Design review of a nanobody against Synergistales phosphomannomutase

The starting design was a nanobody (VHH) of 121 residues, set against a mostly helical face of phosphomannomutase from Synergistales. The target sequence may represent just one domain of the enzyme. All structures and outcomes here were computed, so they are plausible predictions that no experiment has verified.

Target sequence: MLSDIPVYYSTAETRVPCSEETKFEVIEKIKESALKDFDAITVDGVRILYPRGWGLVRASNTQPVLVARAEGKTQKDLEEYAADLKYRMMKAGVEDFDWEY

Starting design: QVQLVETGGGSVQAGDSLTLSCAASERLSRIALLGWYRQVPGKEREPVAALLVFSGRTNYADSVEGRFTISRDNAKNTMYLRMSSLKPEDTAVYYCAAIALSSRGRLRTYWGQGTQVTVSS

Predicted complex (target, then binder):
Amino acid sequence: MLSDIPVYYSTAETRVPCSEETKFEVIEKIKESALKDFDAITVDGVRILYPRGWGLVRASNTQPVLVARAEGKTQKDLEEYAADLKYRMMKAGVEDFDWEY
Amino acid sequence: QVQLVETGGGSVQAGDSLTLSCAASERLSRIALLGWYRQVPGKEREPVAALLVFSGRTNYADSVEGRFTISRDNAKNTMYLRMSSLKPEDTAVYYCAAIALSSRGRLRTYWGQGTQVTVSS
């Protein structure tokens, strides 16, 4: 019957302004930063593999934005992973933004 | 409304040290990240140092690694940035920031007003 359905906490997909001229360079900077500390999948943007969740950011193919999302097994996990991804995005040159939920 | 307030800025000579402090006007709930940022006029605000509160992990800009240390005194609800071996390139307005849950349960960034640090050669 309905049994143990896993509950994950996540942001909504969040669109963040980033110019066409710099968006791929920004993604490369985030990838480099993430790989120093975590495993990551880099096929389409970067998916950072956190201990109990993940953070994803990629460049939009059609618009001058980055698209980002984070997920964690607990609310505290999500809070930390979303904060970590945002910090790495800003370190790479992205302006401050608030996550959508 | 929560206000972050920086203190400890000022003018020093290259090679000197300074410690910046940051306090909140009231306790923020569930802080995920504490950070220091800086801004040179005409440029965008850039991250300098961050502390991930849950894991204790720190991260620094390449230009300050080994010279700056972020720390927190949870008992006093105060964050610090210890800056040593200061260079003229470190001249900027320094902002503290916190990513924390608002009263509505959403992660928000709270910013301080900024404190000037000037390093003369």

Residues are numbered sequentially along each chain, without an antibody numbering scheme. The nanobody lay along the target helix running from Lys76 to Lys91. CDR1 met the target's Lys76, Glu79, Ala83 and Tyr87, while CDR2 covered Glu80, Asp84 and Tyr87 and reached Phe38 in a neighbouring loop. CDR3 stretched from Glu79 past Lys86 to the target's loop residues Asp96 and Asp98. The binder's framework also took part, with Tyr37 and Trp111 against the target's Met90 and Pro47 against Tyr87 and Lys91. Each trial was compared with the reference, meaning the best design up to that point.

Trial 1. Tyrosine was put in place of the binder's Leu52, a CDR2 residue that rested on the target's Glu80 and Asp84. The predicted change in binding was a large decrease, and the starting design remained the reference. The tyrosine kept those contacts and added a hydrogen bond to Asp84. The binder's Arg57 gained a salt bridge to Asp84 but came close to the target's like-charged Arg88, and the binder's Asn59 lost its hydrogen bonds to Tyr87 and Lys91. The larger ring probably disturbed the rest of CDR2 at a cost the new bonds could not repay.

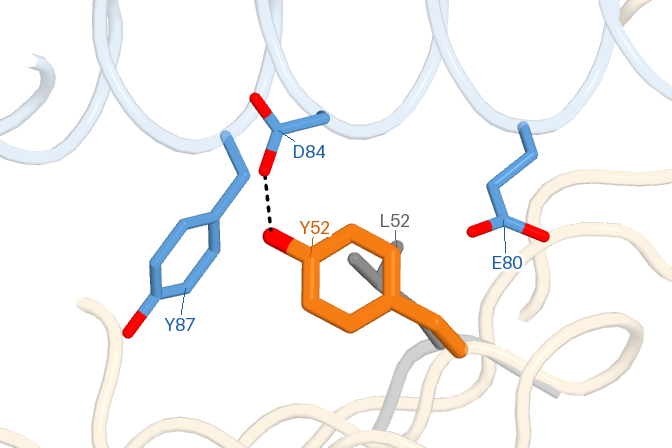
Tyrosine in place of Leu52, with the old side chain in gray, the new one in orange and the target's Glu80, Asp84 and Tyr87 in blue. Each close-up shows one of several predicted models, with close polar atoms joined by dashes; the text counts only contacts that most of the models share.

Trial 2. Glycine took the place of Ser55 in CDR2, which hydrogen-bonded to the target's Glu80 through both side chain and backbone. The variant showed a predicted loss of affinity and was set aside. Glycine made no lasting contact with the target, and the binder's Arg30, Ala32 and Leu52 lost packing on Lys76, Glu79 and Glu80 respectively. Removing the hydroxyl and freeing the backbone probably loosened the loop's hold on the carboxylate.

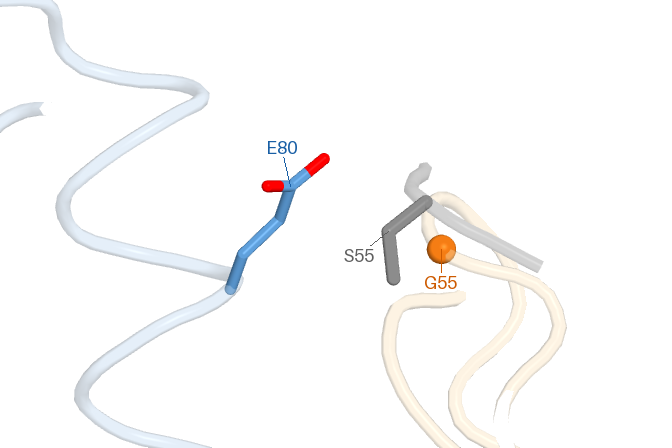
Glycine in place of Ser55, shown with the target's Glu80.

Trial 3. Glycine was tried in place of Asn59, a CDR2 residue that lay against the target's Tyr87 and hydrogen-bonded to it and to Lys91. The computed verdict was an impaired binder, so the reference stood. Glycine only grazed Tyr87. An asparagine amide can both donate and accept hydrogen bonds, which suits a tyrosine hydroxyl and a lysine amine, and losing it was the likely cost.

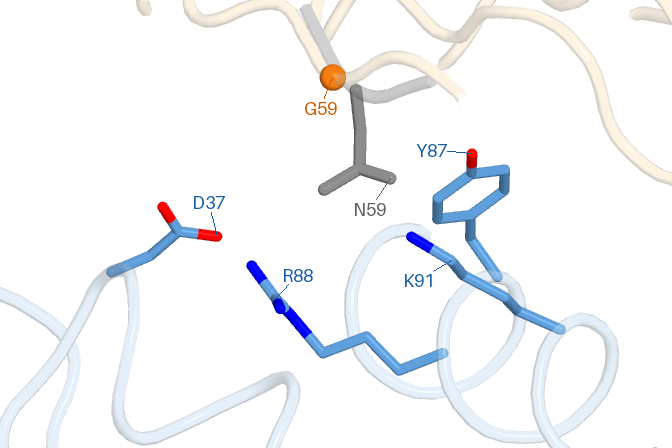
Glycine in place of Asn59, near the target's Asp37, Tyr87, Arg88 and Lys91.

Trial 4. Methionine went in place of Leu33 in CDR1, which packed against the target's Ala83 and Tyr87. Following the replacement, the modelled complex showed weaker binding, and leucine stayed. Methionine reached the same residues, but the binder's Arg30 came away from Lys76 and its Ile99 from Lys86. The long, flexible chain may have fitted this hydrophobic patch less snugly than branched leucine.

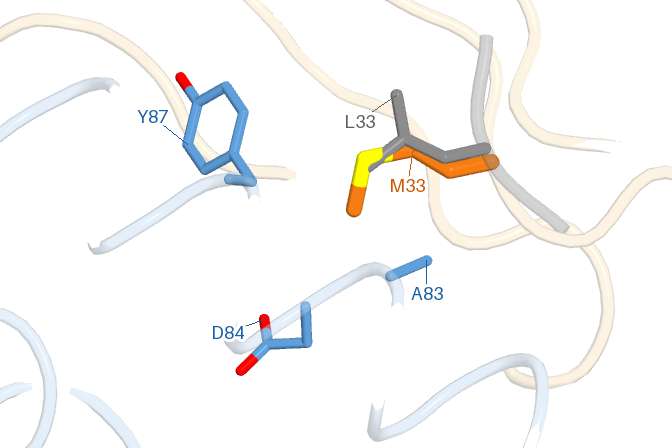
Methionine in place of Leu33, facing the target's Ala83, Asp84 and Tyr87.

Trial 5. Threonine was put in place of Ser55, the CDR2 hydrogen-bond partner of the target's Glu80. In a word, predicted binding was worse, and the reference was unchanged. Although it also carries a hydroxyl, threonine lost the hydrogen bonds and scarcely reached Glu80, while the binder's Ile99 lost its packing on Lys86. Branching so near the backbone may have kept the loop from adopting the shape those bonds required.

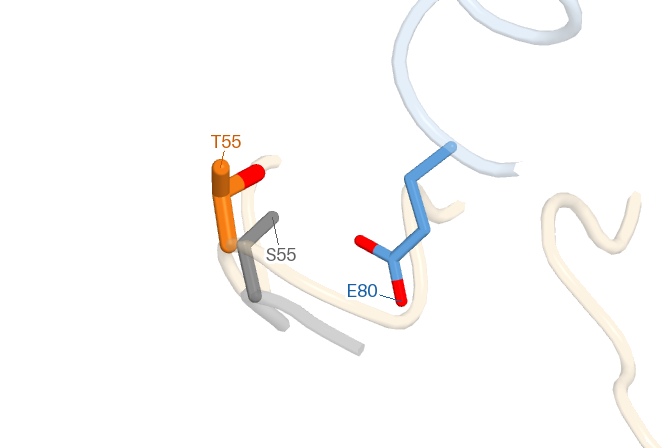
Threonine in place of Ser55, beside the target's Glu80.

Trial 6. Tyrosine took the place of Arg30 in CDR1, which lay along the target's Lys76 and Glu79 and formed a salt bridge with the latter. The change in computed binding was a steep decrease, and the replacement was dropped. The variant could not be placed on the target with confidence, leaving no reliable contacts to examine. Either the lost positive charge or the rigid ring could have been responsible.

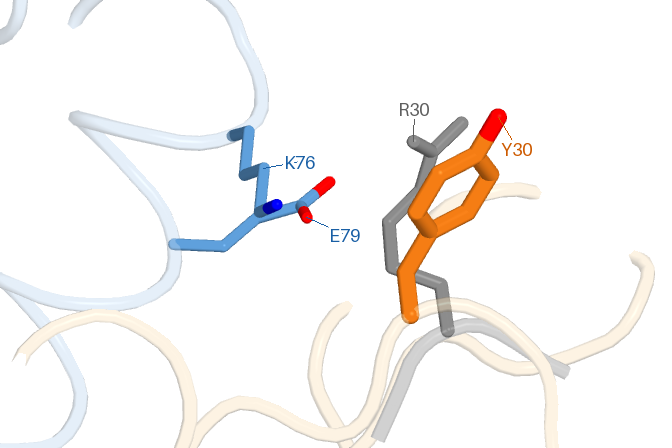
Tyrosine in place of Arg30, with the target's Lys76 and Glu79.

Trial 7. Tyrosine was tried in place of Arg57, the CDR2 residue that leaned on the target's Phe38. Predicted affinity fell, so arginine was retained. The tyrosine packed on the target's Asp37 instead. Elsewhere, the binder's Arg30 and Asn59 lost packing on Lys76 and Tyr87, and its Trp111 lost a hydrogen bond to Asp96. Such scattered losses suggested a shift of the whole binder, perhaps because a neutral ring suited this partly acidic edge less well than a flexible cation.

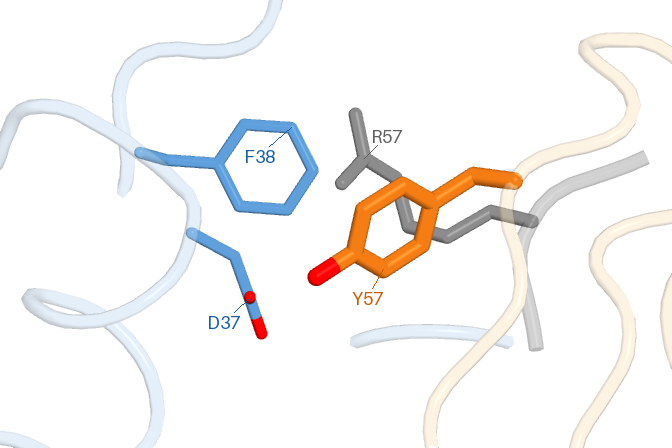
Tyrosine in place of Arg57, next to the target's Asp37 and Phe38.

Trial 8. Leucine went in place of Ala50 in CDR2, whose methyl group sat against the target's Tyr87. The model's verdict was a severely impaired binder, and the reference held. No dependable arrangement of the complex emerged. Since the binder's Leu33, Pro47 and Asn59 also surrounded Tyr87, there was probably too little room for the larger side chain.

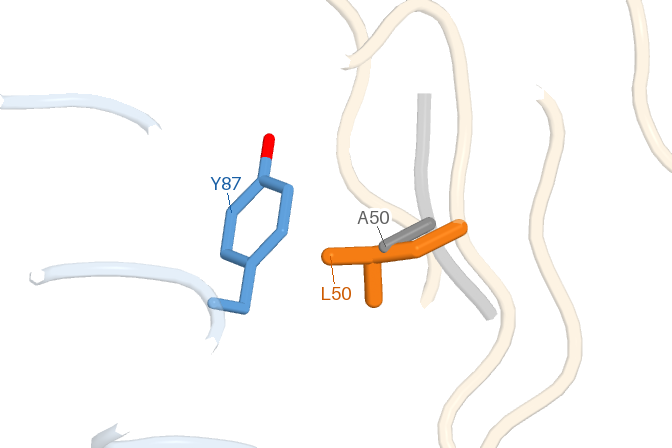
Leucine in place of Ala50, opposite the target's Tyr87.

Trial 9. Methionine was put in place of Ser55, which held the target's Glu80 by side-chain and backbone hydrogen bonds. After this replacement, the complex showed essentially unchanged predicted binding, and serine was kept. Methionine preserved the backbone bond and packed against the target's Phe38, Pro51, Glu80 and Tyr81. The binder's Arg57 gained a hydrogen bond to the backbone of the target's Asp37, while Ile99 and Trp111 lost packing on Lys86 and Asp96. The new packing seemingly offset the missing hydroxyl. Unlike glycine and threonine, methionine shared serine's backbone bond, which may be what this position needed most.

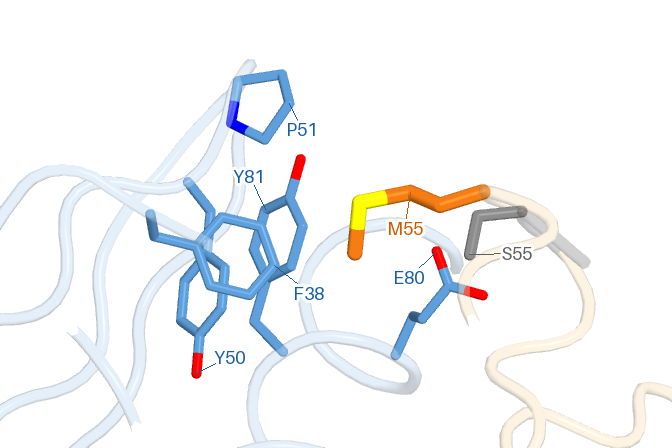
Methionine in place of Ser55, among the target's Phe38, Tyr50, Pro51, Glu80 and Tyr81.

Trial 10. Tryptophan took the place of Leu33, the CDR1 contact with the target's Ala83 and Tyr87. Summed up in a word, modelled binding was worse, and the replacement was not kept. The indole touched the same residues and found no new partner, while the binder's Ile99 again left Lys86. As with methionine, a differently shaped hydrophobic side chain may have unsettled the packing of CDR3 nearby.

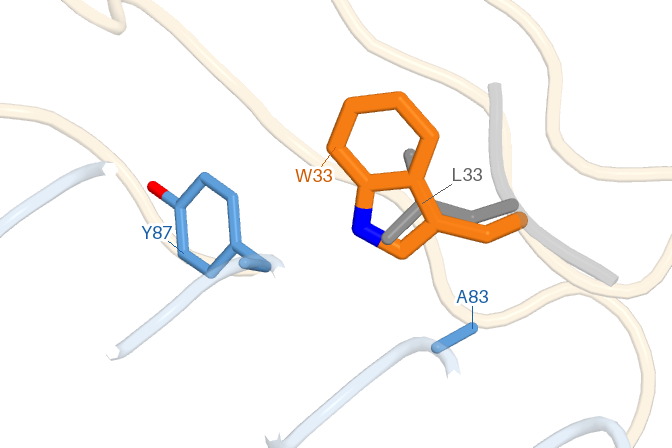
Tryptophan in place of Leu33, against the target's Ala83 and Tyr87.

Trial 11. Arginine was tried in place of Leu101 in CDR3, which rested on the target's Glu79. There was no appreciable change in predicted binding, so the starting design was still the reference. The new arginine packed on Glu79 and formed a salt bridge with it, but the binder's Arg30 lost its own bridge and its packing on Lys76 and Glu79. One arginine appeared simply to have displaced the other at the same carboxylate.

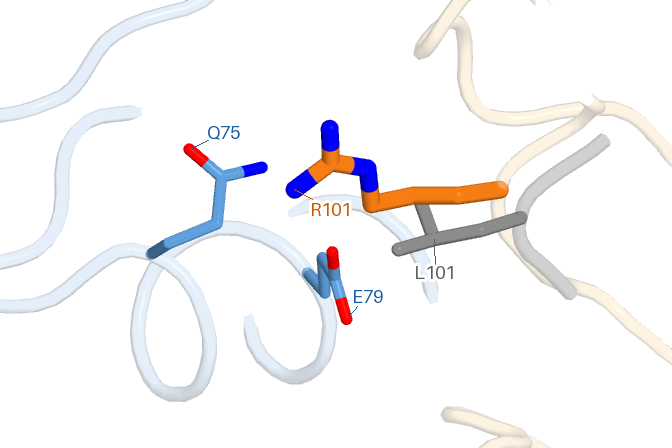
Arginine in place of Leu101, near the target's Gln75 and Glu79.

Trial 12. Valine went in place of Thr109 in CDR3, which hydrogen-bonded to the target's Lys86 and packed on Asp96. The variant brought a predicted gain in affinity and became the reference. Valine gave up the hydrogen bond but packed on Met90 as well as Asp96. The binder's Tyr37 gained contact with Tyr87, and its Leu107 with Ala82 and Ala83, while Arg30, Ala32 and Asn59 lost packing on Lys76, Glu79 and Tyr87 respectively. Valine has threonine's shape with a methyl for the hydroxyl, so nonpolar contact with Met90 was probably worth more than the bond to a flexible lysine.

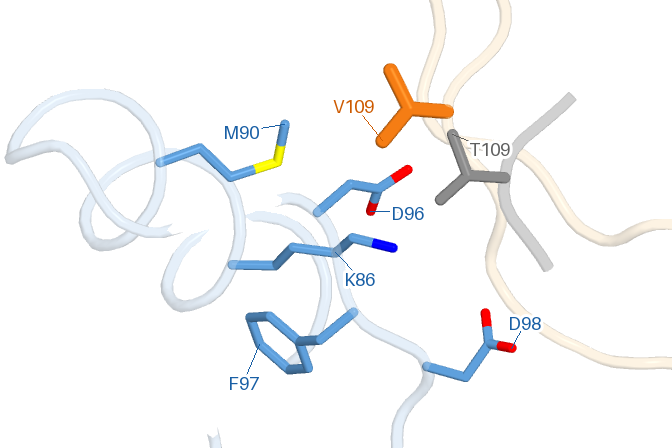
Valine in place of Thr109, with the target's Lys86, Met90, Asp96, Phe97 and Asp98.

Trial 13. On the design carrying Val109, leucine was put in place of Phe54, a CDR2 residue that packed on the target's Lys76 and made a backbone hydrogen bond to Glu80. The predicted verdict was an improved binder, and this became the reference. Leucine made the same contacts, so they did not explain the gain. A smaller aliphatic group may simply have sat more easily along the lysine's hydrocarbon chain.

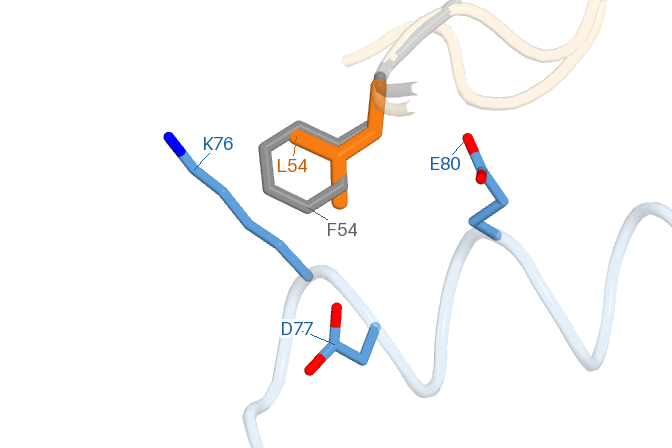
Leucine in place of Phe54, beside the target's Lys76, Asp77 and Glu80.

Trial 14. Threonine was restored in place of Val109, which packed on the target's Met90, while the binder's Leu54 was retained. With this replacement, the computed complex showed impaired binding, so valine stayed. Threonine hydrogen-bonded to Lys86 and Asp96 but left Met90, and the binder's Leu107 came off Ala83. Added packing of the binder's Ala32, Asn59 and Arg106 on the target's Glu79, Tyr87 and Tyr101 did not compensate. This supported the inference that position 109 was better served by nonpolar packing.

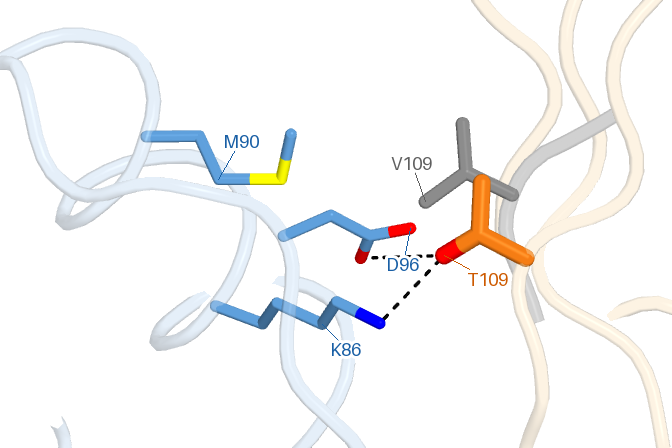
Threonine in place of Val109, shown with the target's Lys86, Met90 and Asp96.

Trial 15. Phenylalanine took the place of Leu33 in CDR1, which still sat on the target's Ala83 and Tyr87. Put briefly, predicted binding was far worse, and the reference kept Leu33, Leu54 and Val109. The model found no trustworthy placement for this variant. Size alone could not account for that, since the larger tryptophan had cost less, albeit in an earlier reference. Taken with methionine, these results suggested that the patch favored leucine's particular shape.

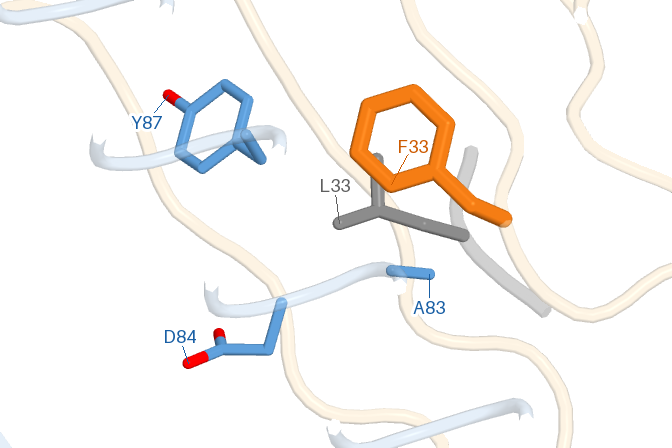
Phenylalanine in place of Leu33, facing the target's Ala83, Asp84 and Tyr87.

Trial 16. Proline was tried in place of Ala32 in CDR1, which by then only brushed the target's Glu79, Glu80 and Ala83. The predicted change in binding was an increase, and the variant became the reference. Proline packed on Glu79, while the binder's Arg30 lost its salt bridge to that residue and Leu101 lost its packing there. The ring may have filled the space beside the glutamate and stiffened CDR1. That salt bridge appeared dispensable here, so its loss may not have been the whole story in trial 6.

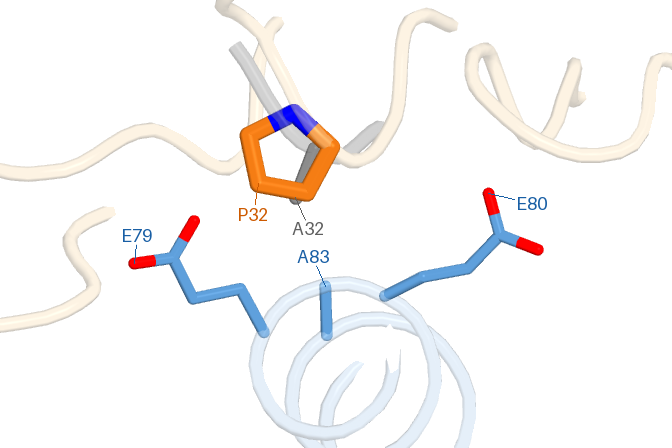
Proline in place of Ala32, near the target's Glu79, Glu80 and Ala83.

The best design overall carried proline in place of Ala32, leucine in place of Phe54 and valine in place of Thr109. It was predicted to bind far better than the start, with a confidently modelled interface.

Final design: QVQLVETGGGSVQAGDSLTLSCAASERLSRIPLLGWYRQVPGKEREPVAALLVLSGRTNYADSVEGRFTISRDNAKNTMYLRMSSLKPEDTAVYYCAAIALSSRGRLRVYWGQGTQVTVSS

In this complex, the binder's framework residues Asp62 and Glu65 formed salt bridges with the target's Lys36, and Tyr60 made a backbone hydrogen bond to it. The binder's Asn59 bonded to Asp37 and Lys91, Leu107 made a backbone bond to Lys86, and Arg108 kept its salt bridge with Asp98. The new bonds could not be assigned to any single replacement.

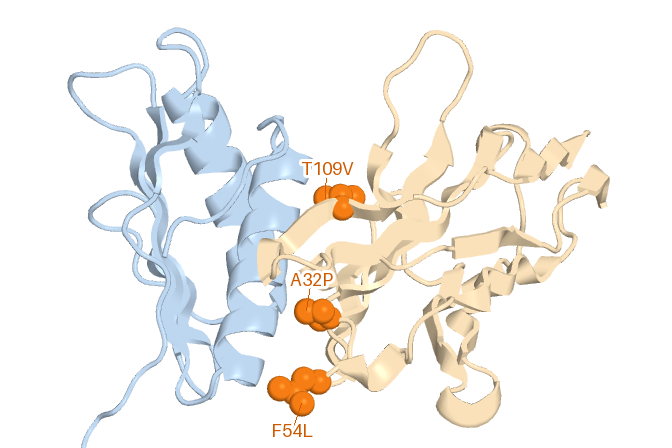
The whole final complex, with the target in pale blue, the binder in pale orange and the side chains that differ from the start as orange spheres.

For this target, the predictions favored close nonpolar packing along the helix: leucine at binder position 33 and a small alanine at 50 against the target's Tyr87, valine at 109 against Met90, proline at 32 against Glu79, leucine at 52 over Glu80 and Asp84, and leucine at 54 against Lys76. Around that core they favored serine or methionine at 55, preserving the backbone bond to Glu80, asparagine at 59 reaching Lys91, and arginine over tyrosine at 30 and 57. They disfavored aromatic rings at 30, 33, 52, 54 and 57, methionine at 33, added bulk at 50, glycine at 55 or 59, and threonine at 55 or 109. A second arginine directed at Glu79 brought no predicted benefit, and extra polar bonds were not favored when they displaced existing contacts.